# Mutating a nanobody against an AIG2-like protein

The target was a gamma-glutamylcyclotransferase AIG2-like domain-containing protein from Pseudomonadota.

Target sequence: MRIQYLFVYGSLKPGEKAHHYFDQIQGIWCDAYCFGNWIDDIDIGYPIISLDTNGEKIEGKLFHSNQLQNIIKEIDQYEGEEYKRVITKIHLNNGSSVKAFIYEKKR

Starting nanobody: EVQLVESGGGVVQPGGSLRLSCAASGFTFSSYAMYWYRQAAGIERELIAAIYTLDLAGYVDSVKGRFTISRDNSENTMYLQMNSLRAEDTGLYYCATNEYVDDEYVRTYWGQGTLVTVSS

Co-folded model of the target and the binder:
């Protein structure tokens, strides 16, 4: 089966504007981080990164659910043309890690 | 061969408690995240709790504060302590672990399940 983790660092996080996509399914949320560079798109005002193992620590939330596939296409539509969904290593705060989907700057 | 064997299910009244066990063999237990799932009649299995390596635990909202996941790496055993049980907790409880097949896919290993019935 496909991997069941999604890392979010912007409007999809608990308490943020687009979090409601996750209301459809049950899952586990954990604090987590990856490495990358914030892309400063001056007038957009939303967070977007490019992954970079030598970049800065990017704090966010890791979502785990065996039902992730039920919502992933809607989230792809929400993120739109500025983002691409890729797989990367996501670090948990206890030193363990998982492979997870993440949305990074396209190009 | 990976094997997972659940035990500890039974019949309890609402408000009661049960402790489930998952005995594991055939892999390096301490190196893998372990999971509890449950399946009510007519519903797909749902993840309810996870314990990662180095004992970080996570729960879905419906069981937070009532259920506690733990592991004993010296005994290759994971546990689920279930307190304040409710009728909606009735179901077949499975332990599981995942093995990455490639970057995008995992293989899930399942136990046979142990039945929990909460009824008055």
């Amino acid at each position: 089966m496909r991997i069941q983790y999604l890392f979010v660092y912007g409007s999809l996080k608990p308490g943020e504007k687009a979090h409601h996509y996750f209301d459809q399914i049950q899952g586990i949320w954990c604090d987590a981080y990856c490495f990358g560079n914030w892309i400063d798109d001056i007038d957009i005002g939303y967070p977007i990164i490019s992954l970079d193992t030598n970049g800065e620590k990017i704090e966010g939330k890791l979502f785990h659910s065996n039902q992730l596939q039920n919502i992933i296409k809607e989230i792809d539509q929400y993120e739109g043309e500025e983002y691409k969904r890729v797989i990367t290593k996501i670090h948990l705060n206890n030193g363990s890690s998982v492979k997870a989907f993440i949305y990074e700057k396209k190009r | 061969e990976v094997q997972l064997v659940e035990s500890g299910g039974g019949v309890v009244q609402p408000g009661g408690s049960l402790r489930l066990s998952c005995a594991a063999s055939g892999f390096t237990f301490s190196s893998y995240a372990m999971y509890w799932y449950r399946q009510a009649a007519g519903i797909e299995r749902e993840l309810i709790a996870a314990i990662y390596t180095l004992d970080l635990a996570g729960y879905v909202d419906s069981v937070k504060g009532r259920f506690t996941i733990s592991r004993d790496n010296s005994e290759n055993t994971m546990y689920l302590q279930m307190n304040s049980l409710r009728a909606e907790d009735t179901g077949l409880y499975y332990c599981a672990t995942n093995e990455y097949v490639d970057d995008e896919y995992v293989r899930t290993y399942w136990g046979q399940g142990t039945l929990v019935t909460v009824s008055s």

The binder's CDR3 lay along target M1–I3 and reached target I87 and K99. CDR2 covered target Y5, C30, L92 and the turn around N94, while CDR1 and the framework met target Q26–I28, H64 and N66. Numbering is sequential along each chain and follows no antibody scheme.

All structures and outcomes here are a model's predictions, unverified by experiment. Each mutant was compared with the parent sequence, the best design up to that point.

## Y52N/T53V/Y105A

Y52N/T53V/Y105A was predicted to be strongly deleterious. Binder Y52 had rested against target Y5, C30 and L92, and binder Y105 against target M1 and R2. The mutant could not be placed reliably. Losing both rings probably mattered more than replacing binder T53, which bonded to target N94 through its backbone.

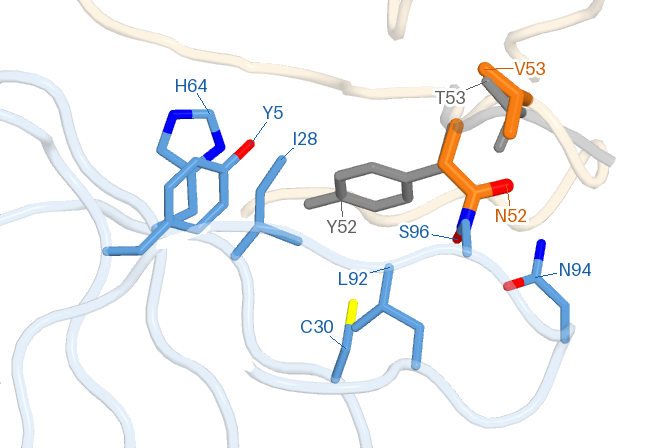
Y52N/T53V overlaid on the parent pose near target Y5, C30, L92 and N94, with old side chains gray, new ones orange and target residues blue. Each close-up shows one of several predicted models, with close polar atoms joined by dashes; only those that persist from model to model count as bonds in the text.

## Y59W/N98Y

Predicted binding was much weaker with Y59W/N98Y. Binder Y98 gained hydrogen bonds to target Q4 and H64, where asparagine had made no lasting contact. Binder W59, like the tyrosine before it, only grazed target G27 and I28. These contacts did not explain the decline.

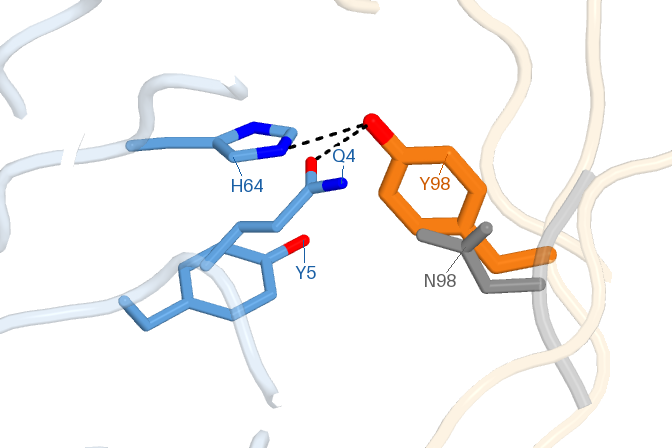
N98Y beside target Q4, Y5 and H64.

## L54F/Y100K

L54F/Y100K underperformed in silico. Binder Y100 had leaned on target K99 and bonded to its backbone, whereas lysine bonded to the backbone of target S97. Binder F54 kept contact with target N94 but lost G95. Binder Y52 also left target Y5 and C30, suggesting that CDR2 sat less snugly.

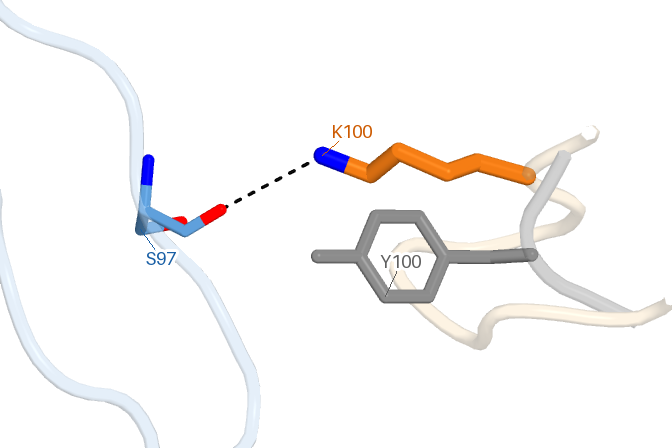
Y100K near target S97, with the parent overlaid on the new pose.

## Y52L/L56I/Y100D

Y52L/L56I/Y100D was expected to reduce affinity sharply, and no dependable pose emerged. It removed the rings facing target Y5 and K99 and reshaped the side chain against target L92 and N94. Leucine may have covered too little of binder Y52's patch, though no mutation was isolated.

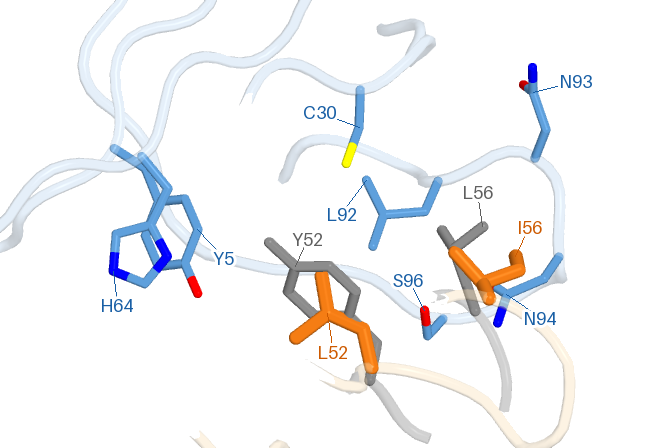
Y52L/L56I overlaid on the parent pose near target Y5, C30, L92 and N94.

## L54G/D55G/G58A

L54G/D55G/G58A was predicted to be neutral and was not kept. Binder G54 gave up leucine's packing against target N94 and G95, while binder positions 55 and 58 remained marginal to the interface. The side chains at this loop tip seemed to contribute little.

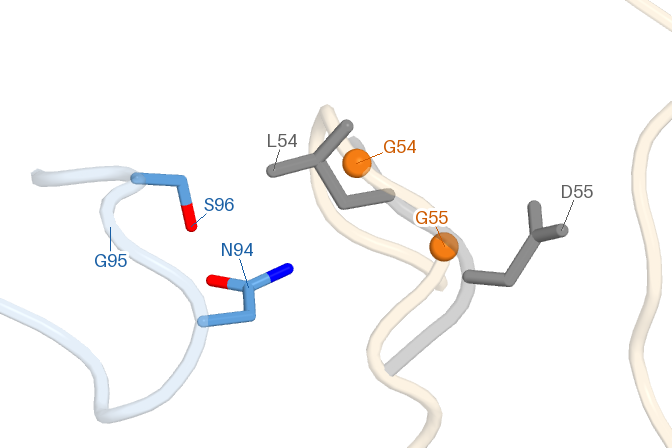
L54G/D55G beside target N94, G95 and S96.

## Y35L/Y59T/Y105F

Y35L/Y59T/Y105F was expected to be a far weaker binder. Binder L35 still touched target H64 but lacked tyrosine's hydrogen bond to target Y5, and binder T59 stayed peripheral. Binder F105 lost target R2 and only brushed M1. Binder E104's salt bridge to target R2 and binder Y100's hold on target K99 also vanished, suggesting a loosened CDR3.

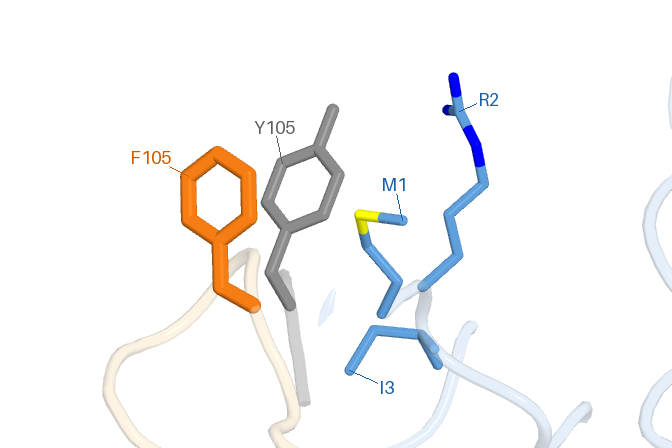
Y105F beside target M1, R2 and I3.

## L54G/G58A

Predicted binding was essentially unchanged by L54G/G58A, so the parent sequence stood. Binder G54 traded leucine's packing for a backbone hydrogen bond to target N94, and binder A58 skimmed target I28 and C30. Since the pair fared alike with or without D55G, that aspartate appeared dispensable in this setting.

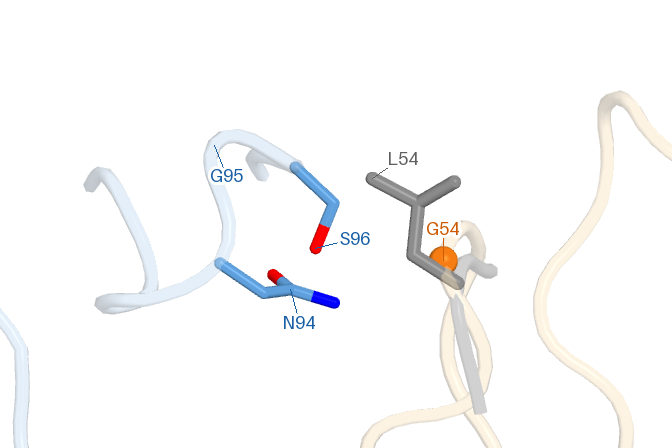
L54G beside target N94, G95 and S96.

## A50Y/Y52R/V106E

A50Y/Y52R/V106E underperformed badly in silico and had no trustworthy pose. It added bulk near target I28, put a charge in place of the ring on the largely nonpolar target Y5/C30/L92 patch, and made the residue paired with target M1's backbone acidic. Crowding or the cost of burying charge could have been responsible.

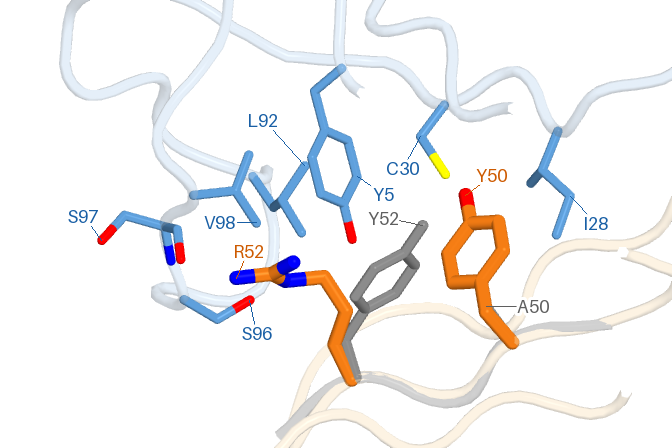
A50Y/Y52R overlaid on the parent pose near target Y5, I28, C30 and L92.

## Y100Q/V101L/V106F

Y100Q/V101L/V106F was expected to enhance affinity and became the parent sequence. Binder F106 kept valine's backbone bond to target M1 and added packing across M1–Q4, while binder Y52 gained a hydrogen bond to target H64. Binder Q100 let go of target K99, and binder position 101 still made no lasting contact. The broader surface of phenylalanine was a plausible cause, though it was not tested alone.

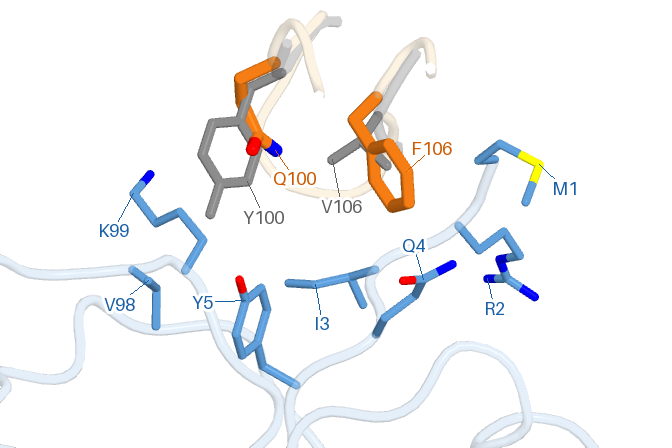
V106F/Y100Q with target M1–Y5, V98 and K99.

## T53V/Y59D/D103M

T53V/Y59D/D103M roughly matched the parent sequence in silico and was set aside. Binder M103 exchanged a salt bridge with target K99 for packing against I87 and K99, perhaps an even trade because lysine has a long nonpolar stem. Binder V53 added a backbone bond to target S96, and binder D59 stayed at the rim.

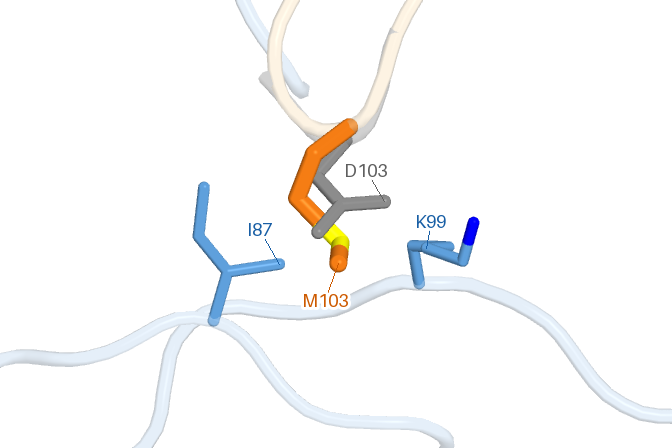
D103M beside target I87 and K99.

## Y35R/G58K/F106G

Predicted binding was far weaker for Y35R/G58K/F106G, whose placement was uncertain. Glycine removed the ring covering target M1–Q4. Long cationic side chains also replaced the tyrosine against target H64 and the glycine near target I28, where they may not have fitted.

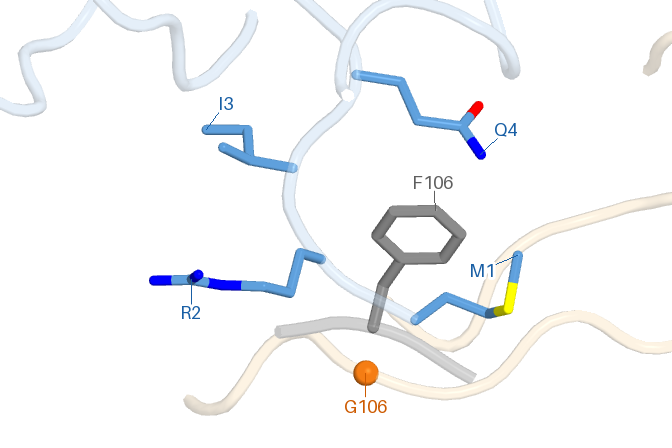
F106G overlaid on the parent pose beside target M1–Q4.

## D55H/L56V/T108K

D55H/L56V/T108K was predicted to be severely deleterious, leaving no reliable pose. Binder D55 and T108 had scarcely met the target, whereas binder L56 had lain against target L92 and N94. Together with the L56I mutant, this hinted that β-branched side chains fitted poorly there, although both carried other mutations.

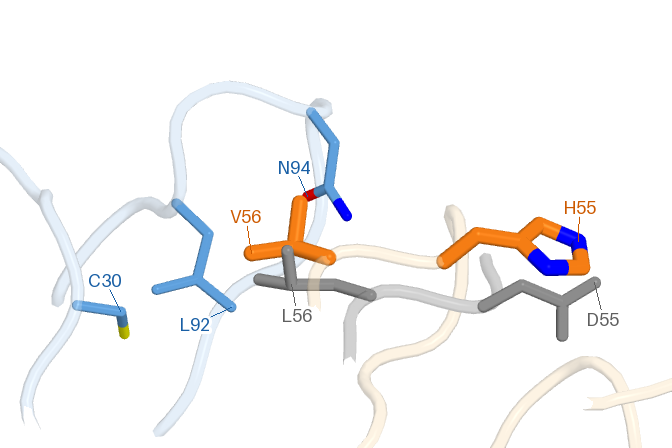
D55H/L56V near target C30, L92 and N94.

## L54N/G58A/E104R

L54N/G58A/E104R was expected to reduce affinity greatly, and its binding mode was unresolved. Binder E104 had formed a salt bridge with target R2, which arginine would be likely to repel. Because G58A and loss of the binder's L54 side chain had been tolerated, charge reversal was the main suspect.

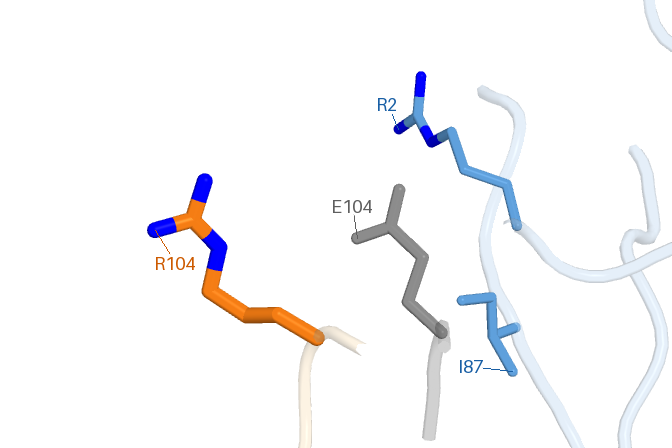
E104R overlaid on the parent pose beside target R2 and I87.

## D55L/Y105K

In silico, D55L/Y105K underperformed by a wide margin and found no convincing pose. Binder D55 had only grazed target N94, but binder Y105 had rested on target R2. An aromatic ring can pair favorably with arginine, whereas lysine probably brought like charges together.

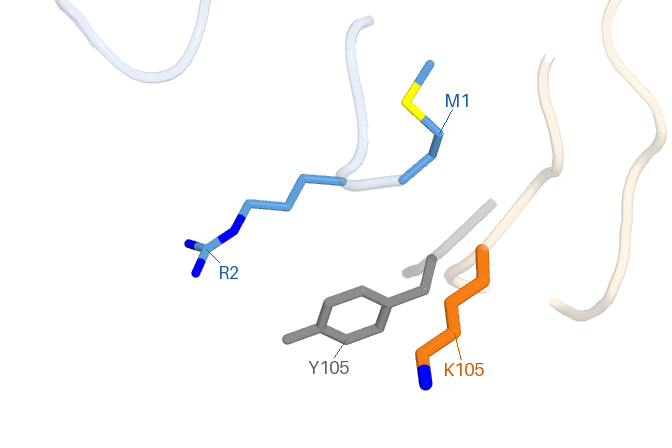
Y105K beside target M1 and R2.

## Y35F/L56D

Y35F/L56D was predicted to be beneficial, and both mutations were carried forward. Binder F35 stayed against target H64 without the hydrogen bond to Y5, suggesting that the ring mattered more than the hydroxyl. Binder D56 retained leucine's contacts and added hydrogen bonds to target S96 and the backbone of N93, N94 and S96. A short carboxylate accepts bonds from backbone amides well, which may have suited this turn.

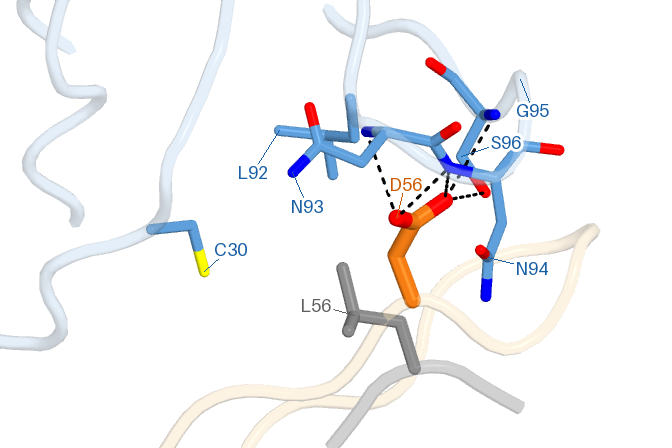
L56D beside target C30 and L92–S96.

## T53V/D56L

Predicted binding was stronger with T53V/D56L, which became the parent sequence. Restoring binder L56 surrendered aspartate's hydrogen bonds but kept packing against target L92 and N94. Binder V53 pressed against target S96, which threonine had only brushed, and its backbone bonded to target N94 and S96. This may have been another way to hold the turn. T53V had appeared in a neutral mutant earlier, so any benefit may have depended on context.

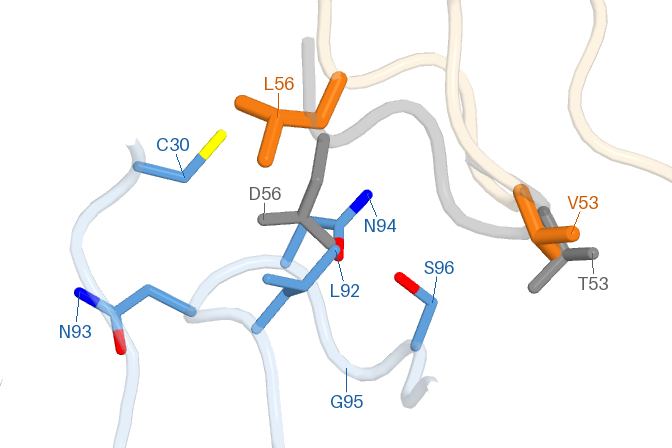
T53V/D56L beside target C30 and L92–S96.

## The final design and what the predictions favored

The best design carried Y35F/T53V/Y100Q/V101L/V106F and was expected to be a much stronger binder than the start.

Final sequence: EVQLVESGGGVVQPGGSLRLSCAASGFTFSSYAMFWYRQAAGIERELIAAIYVLDLAGYVDSVKGRFTISRDNSENTMYLQMNSLRAEDTGLYYCATNEQLDDEYFRTYWGQGTLVTVSS

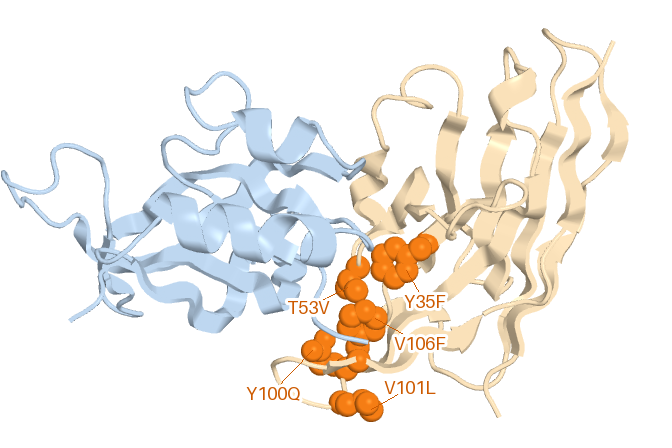
The final complex, with the target pale blue, the binder pale orange and side chains differing from the start as orange spheres.

The predictions favored aromatic side chains across the interface: binder F35 against target H64, binder Y52 on target Y5, C30 and L92, binder Y105 on target R2, and binder F106 across target M1–Q4. They also favored an acidic residue at binder position 104, facing target R2, and backbone pairing between CDR3 and the target's N terminus. Binder Y37, R45 and L47, never varied, held target N66.

At the target's N94 turn, binder V53 with L56 fared best, although aspartate at 56 was also accommodated. Binder positions 54, 100 and 103 tolerated glycine, glutamine and methionine, respectively.

Because mutations came in groups, individual preferences remained inferences. The predictions argued against removing rings at binder positions 35, 52 and 105, β-branching at binder position 56, and positive charge facing target R2.